# Substitutions in a minibinder against a DUF3467 domain-containing protein

The target was a bacterial DUF3467 domain-containing protein.

Target sequence: MGPERTSSRNENAVEGRYANFFKIGYNSAEFIIVYGQYYPENDQAELCGRIITHPSYAKSLLSALQATVDEYELKFGEIQQDSDR

Starting minibinder: DPPYRVTIEPDGDRVTVRIRRNPDAPDPEPGYALVKLTDDDGYIWFVALPLRPNARYSFPFKGADYEVQ

All structures and binding effects described here were computed rather than measured.

## Design 1: R14T and E29R

Together, R14T and E29R were expected to make little difference to binding. R14, on the binder's second strand, had hydrogen-bonded to target Q44, and loop residue E29 had grazed target R85. Neither replacement held a steady contact, which suggested that the original interactions were worth little. The starting sequence remained the best design so far.

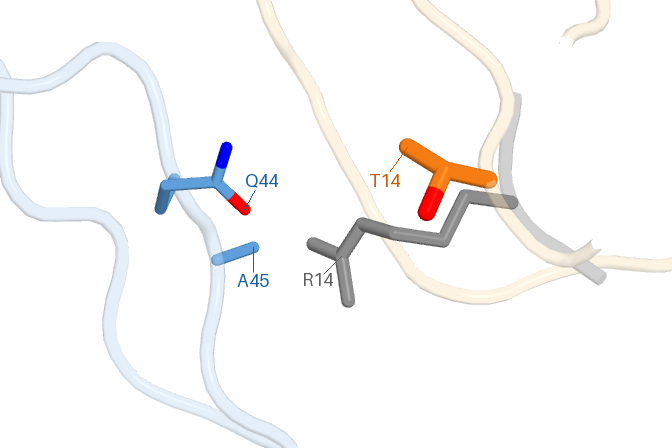
R14T beside target Q44 and A45, with the old side chain in gray, the new one in orange and the target's residues in blue. Only one of the repeated predictions is pictured each time, with dashes for its possible hydrogen bonds; the text counts only contacts that most of the models share.

## Design 2: E29L

E29L was expected neither to help nor to hurt. The leucine gave up the glutamate's glancing contact with target R85, while the binder's S58 and F61 stopped resting against target Q44 and K23, respectively. A hydrophobic side chain apparently found nothing to settle against in this loop, and it was not kept.

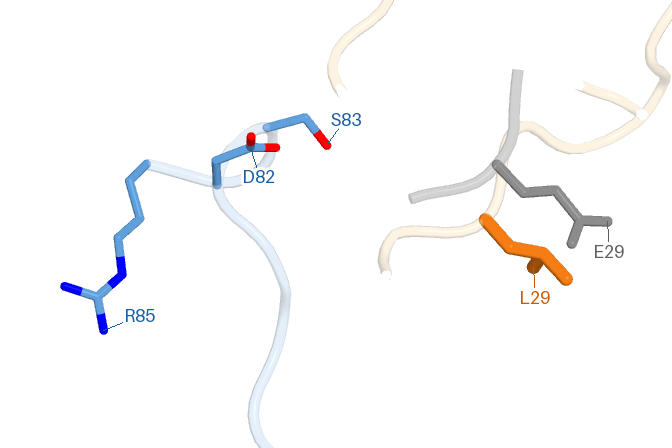
E29L with target D82, S83 and R85.

## Design 3: R14Q

No real change in binding was expected from R14Q. Glutamine preserved the hydrogen bond to target Q44, and the backbone of binder S58 gained one to the same residue. As with threonine, removing the positive charge seemed to cost nothing, but it brought no advantage either, and R14 stayed.

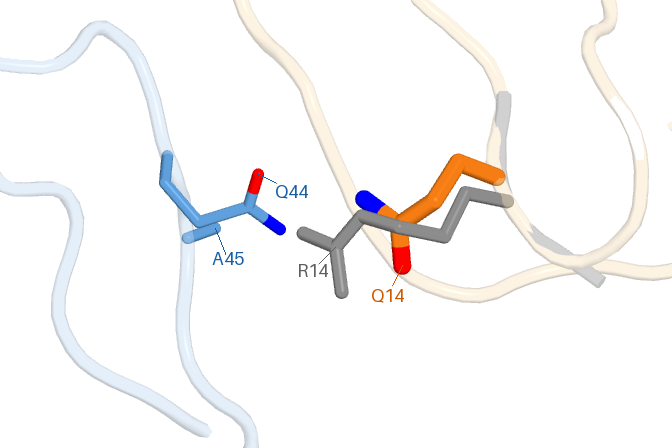
R14Q next to target Q44 and A45.

## Design 4: P28D

The loop substitution P28D was expected to leave binding about where it was. The proline's backbone had hydrogen-bonded to target R85, whereas aspartate made no lasting contact, and binder F61 also came away from target K23. Those interactions appeared dispensable in this setting. The substitution was not carried forward.

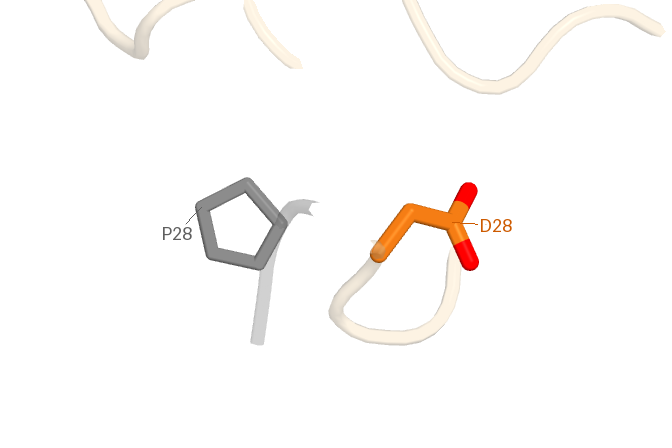
P28D, with no target residue near enough to be drawn.

## Design 5: G31A

With G31A, the expected effect was neutral. Glycine and alanine both only brushed target Q81 and D82, so the loop seemed to accommodate the added methyl group without putting it to use. The starting sequence was still the best design so far.

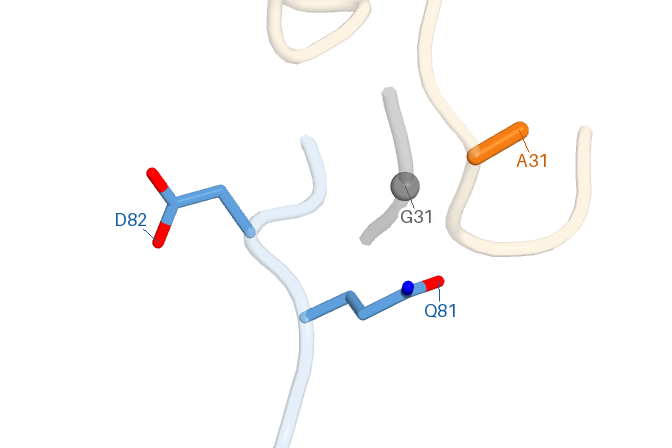
G31A alongside target Q81 and D82.

## Design 6: W45F and R56A

Combining W45F with R56A was expected to help, and this became the best design so far. On the fourth strand, W45 had lain across target K23, I24, G25, I32 and V34, and the smaller phenylalanine covered the same largely nonpolar patch except for V34. On the fifth strand, A56 lost the arginine's salt bridge to target D43 but still touched that residue and kept the backbone hydrogen bond to target Y38.

Elsewhere, binder Y43 gained a hydrogen bond to target N27 and contact with target I32, and binder R52 formed a salt bridge with target D82, while the backbone bond from binder P60 to target K23 was lost. The smaller ring may have let its neighbours settle more closely, but the gain could not be assigned to either substitution alone.

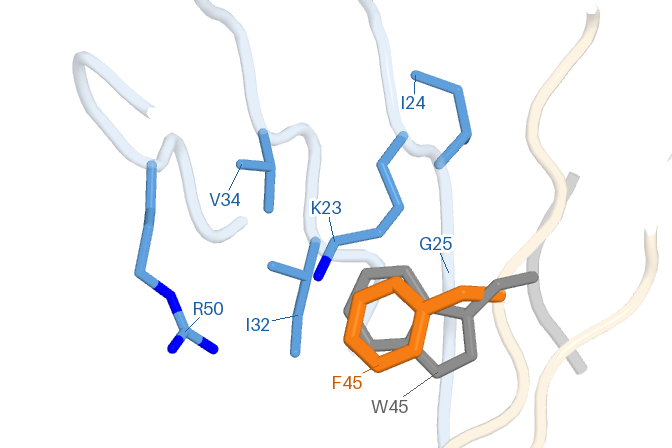
W45F among target K23, I24, G25, I32, V34 and R50.

## Design 7: F61H

F61H, in the loop after the fifth strand, was expected to help binding. Phenylalanine had simply leaned against target K23, and histidine made a hydrogen bond to it. An unprotonated imidazole nitrogen can accept a bond from a lysine's amino group, which plausibly made this ring the better partner. Binder R14 also gained a hydrogen bond to the backbone of target A45, and binder Y43 and F59 came against target Y26 and K23, respectively. H61 was carried forward.

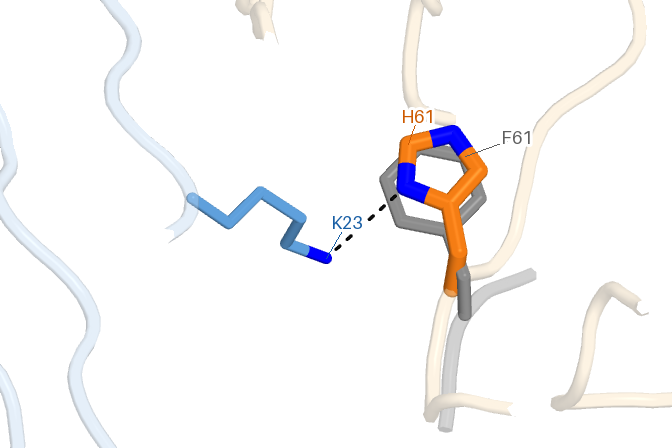
F61H and target K23.

## Design 8: P26E

Binding was expected to be essentially unchanged by P26E. Neither proline nor glutamate held a steady contact with the target from this loop position, so the new charge had no evident partner. The best design so far kept its proline.

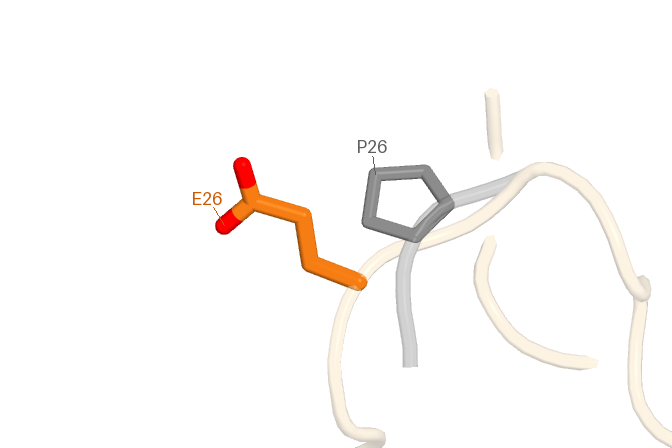
P26E, with no target residue close enough to show.

## Design 9: R52F and F59A

The pair R52F and F59A was expected to hurt badly and was dropped. In the best design so far, loop residue R52 skimmed target Y38 and the stretch from D82 to R85, while F59, on the fifth strand, sat against target F21 and K23. The altered binder could not be placed on the target with confidence, leaving no new contacts to interpret. Removing the ring next to target F21 was a plausible cause, although replacing an arginine near acidic residues could also have contributed.

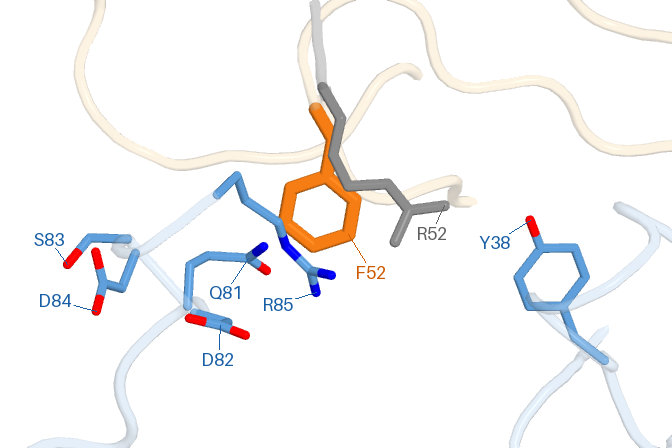
R52F with target Y38, Q81, D82, S83, D84 and R85.

## Design 10: F46Y

Adding a hydroxyl group through F46Y was expected to hurt. This fourth-strand residue formed a main-chain hydrogen bond with the backbone of target I24, and tyrosine made the same bond. The contacts did not explain the penalty. F46 was retained.

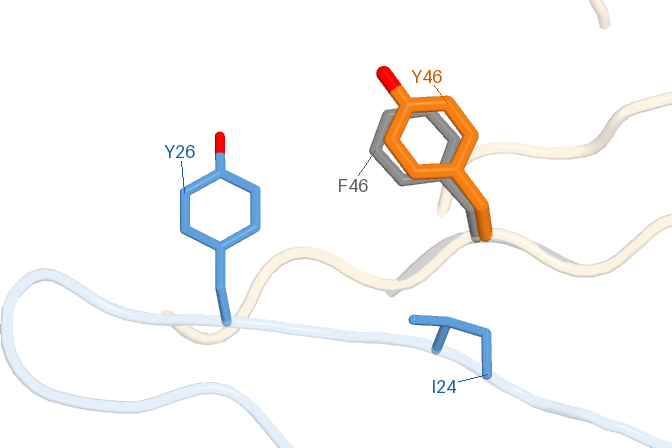
F46Y near target I24 and Y26.

## Design 11: S58H and F59W

S58H and F59W, adjacent on the fifth strand, were together expected to hurt binding. H58 preserved the serine's backbone pairing with target D43 and A45 and added contact with target D43 and Q44. W59 still met target F21 but no longer K23. The binder also lost the hydrogen bonds from P60 and H61 to target K23, and from R14 to the backbone of target A45. The added bulk may have disturbed the fit around the lysine, though the two substitutions were not separated. Neither was kept.

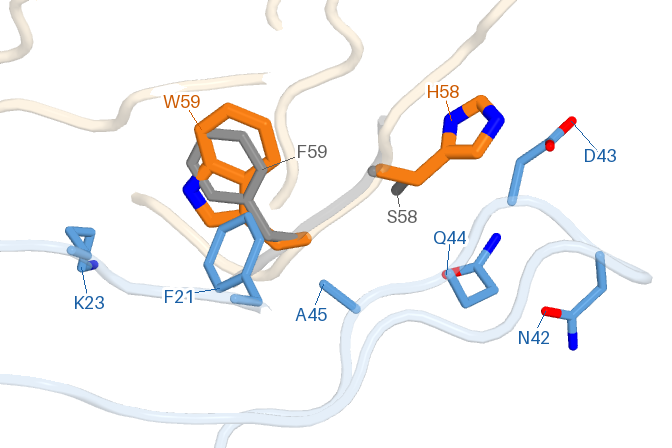
S58H and F59W with target F21, K23, N42, D43, Q44 and A45.

## Design 12: Y32D

On the third strand, Y32D was expected to help. Where tyrosine had only rested against target Q81, aspartate hydrogen-bonded to it and formed a salt bridge with target R85. That arginine also gained a hydrogen bond with the backbone of binder G31 and a contact with binder P50. A short acidic side chain seemed to suit the target's polar C-terminal segment better than a ring, perhaps by holding the arginine against the binder. This became the best design so far.

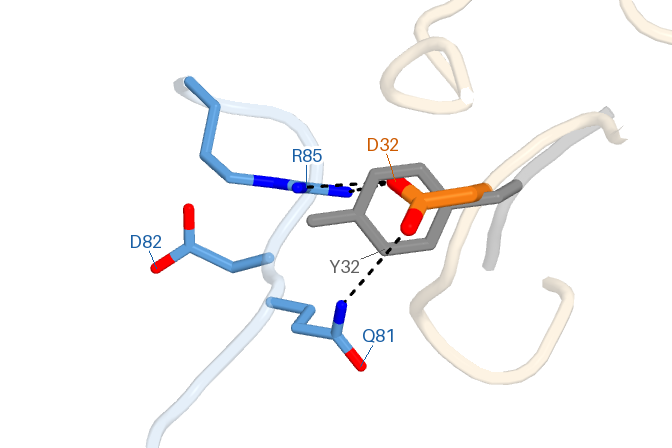
Y32D beside target Q81, D82 and R85.

## Design 13: G31A and A56E

Made together, G31A and A56E were expected to hurt severely. The backbone of G31 had by now been hydrogen-bonding to target Q81 and R85, but alanine only grazed Q81. Binder D32 lost its bonds to those same residues, and binder L49 left target F21. E56 kept the alanine's contacts with target Y38 and D43 while bringing a negative charge close to that aspartate.

Charge repulsion and disruption of the loop were both reasonable explanations. G31A had been neutral in design 5, but that was before this loop's hydrogen bonds had formed, so the earlier result did not clear it here. Both substitutions were discarded.

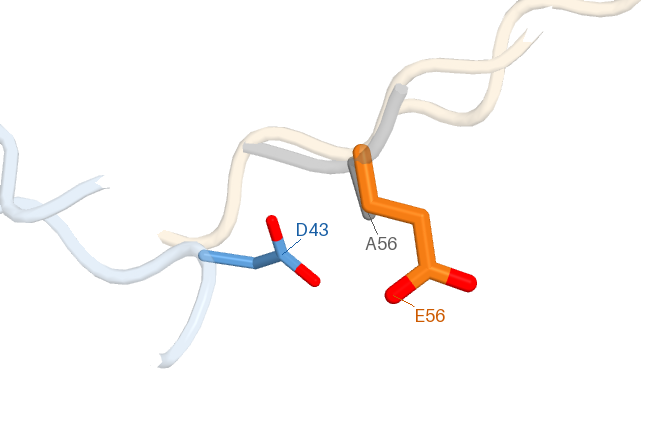
A56E next to target D43.

## Design 14: P60W

P60W was expected to hurt, and the proline stayed. Tryptophan maintained the backbone hydrogen bond to target K23 but lost the proline's contact with target L47. The compact proline ring probably fitted against that leucine at the end of the fifth strand in a way the much larger indole could not.

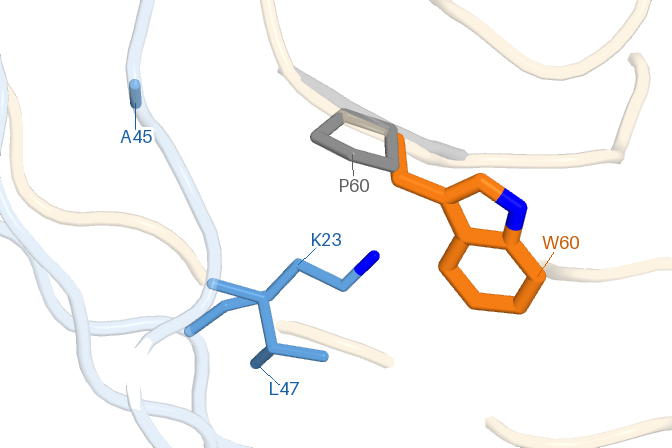
P60W with target K23, A45 and L47.

## Design 15: P3A, I8V and D27P

As a group, P3A, I8V and D27P were expected to help, and all three entered the best design so far. Positions 3 and 27 lay in loops and position 8 on the first strand, and none had a steady target contact before or after. The interface therefore offered no explanation. An effect on the binder's own fold, such as a stiffer loop, was possible, but no single substitution could be credited.

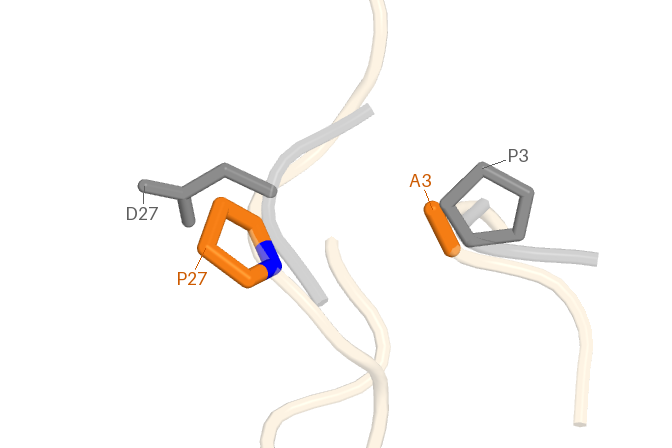
P3A and D27P, with no target residue within drawing range.

## Design 16: F45K and P53F

F45K with P53F was expected to hurt greatly. F45 had covered target K23, I24, G25 and I32, while loop residue P53 had only brushed target S83. No reliable bound arrangement emerged for the new sequence. Lysine would have put a positive charge on a mostly nonpolar patch beside a target lysine, which made it the likelier culprit, though losing the loop proline might also have mattered. The pair was set aside.

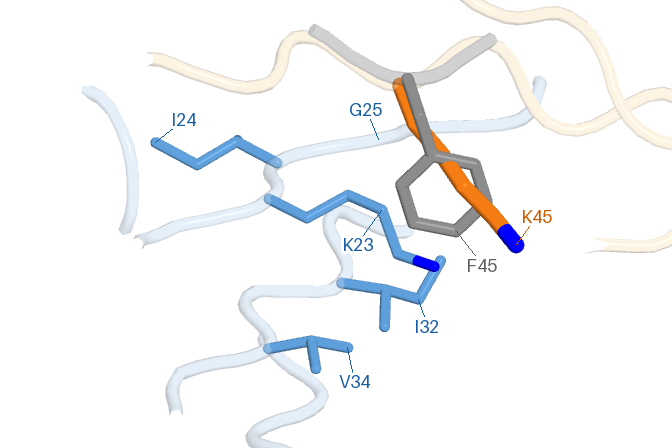
F45K with target K23, I24, G25, I32 and V34.

## Design 17: F59L

The single substitution F59L was expected to hurt a great deal. Leucine still touched target F21 but lost K23. Binder L49 also came away from target F21, and binder Y43 from target Y26 and E30. New bonds from binder R14, a hydrogen bond to the backbone of target A45 and a salt bridge to target E46, did not compensate.

Hydrophobicity alone seemed insufficient here. Tryptophan had also lost target K23 in design 11, and alanine had been part of the poor result in design 9, all consistent with a site suited to phenylalanine's size and flat shape. F59 was retained.

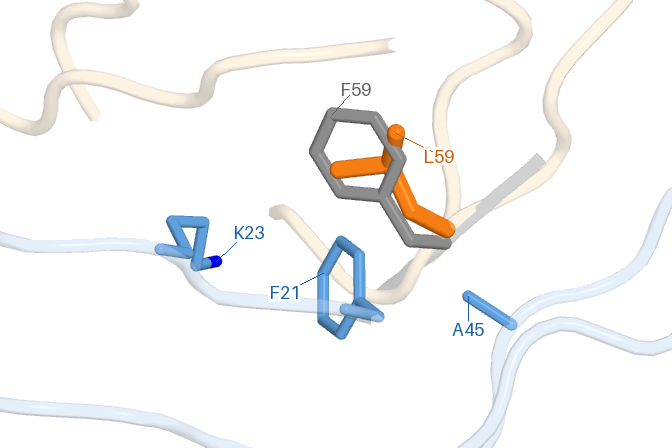
F59L among target F21, K23 and A45.

## Design 18: F45A, A56Q and S58N

The combination of F45A, A56Q and S58N was expected to hurt heavily and was not kept. Binder A45 reached only target K23, giving up I24, G25 and I32. Q56 and N58 preserved their predecessors' backbone hydrogen bonds, and N58 added contact with target Q44. Binder R14 traded its bond with Q44 for one to the backbone of target A45, and binder Y43 lost its hold on target E30. The missing ring looked like the main loss, although this design alone could not establish that.

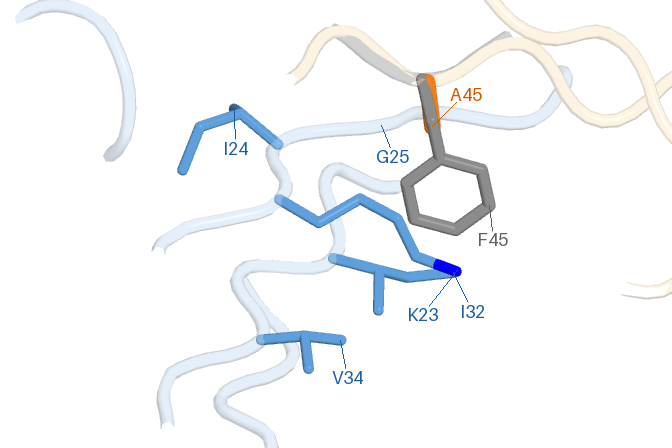
F45A with target K23, I24, G25, I32 and V34.

## Design 19: F45A

On its own, F45A was expected to hurt severely. Alanine again touched only target K23, and binder Y43 no longer lay against target E30. Removing the ring was thus sufficient for a large predicted loss without A56Q or S58N, probably because a methyl group could not cover the surface formed by target I24, G25 and I32. F45 stayed.

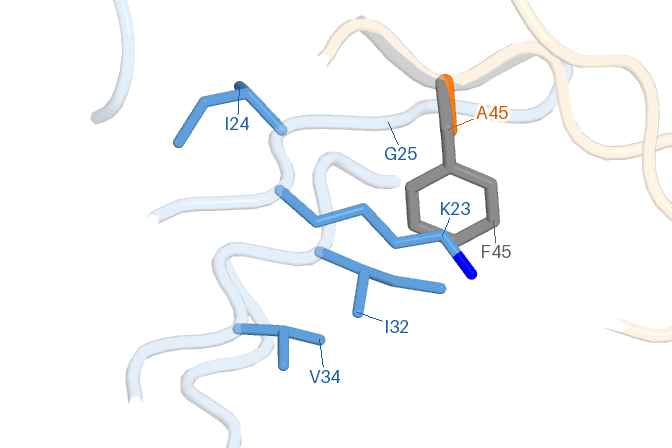
F45A as a single substitution, beside target K23, I24, G25, I32 and V34.

## The final design and what the target wanted

The best design overall was design 15, which carried P3A, I8V, D27P, Y32D, W45F, R56A and F61H. It was predicted to be a far better binder than the starting sequence, and its interface was modelled with confidence.

Final sequence: DPAYRVTVEPDGDRVTVRIRRNPDAPPPEPGDALVKLTDDDGYIFFVALPLRPNAAYSFPHKGADYEVQ

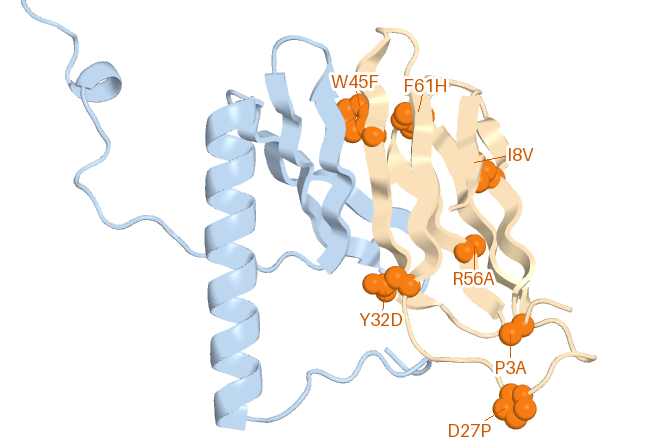
The whole final complex, with the target in pale blue, the binder in pale orange and the side chains that differ from the start as orange spheres.

The predictions favored a binder that paired its backbone with the target's strands in two places: binder I44 and F46 with target Y26 and I24, and binder S58 with target D43 and A45. Hydrophobic side chains filled in around these pairings, and the clearest preferences were for phenylalanine at binder position 45, over target K23, I24, G25 and I32, and at position 59, against target F21 and K23. Binder V47 and L49 added cover for target F21, binder Y57 met target Y38, and the compact P60 fitted against target L47.

Around that core, the predictions favored polar groups with specific partners: histidine at binder position 61 for target K23, and aspartate at position 32 for target Q81 and R85, supported by the backbone of G31. Binder Y43 offered both a ring and hydrogen bonds to target N27 and E30, and alanine was enough at position 56. Binder positions 14, 26, 28 and 29 were indifferent to the substitutions tried.

The changes most clearly disfavored were alanine at binder position 45 and leucine at 59, followed by tryptophan at 60 and tyrosine at 46. With less certainty, because they appeared only in combinations, the predictions also argued against lysine at 45, alanine or tryptophan at 59, an acidic residue at 56 beside target D43, and replacing G31 once its backbone had engaged the target.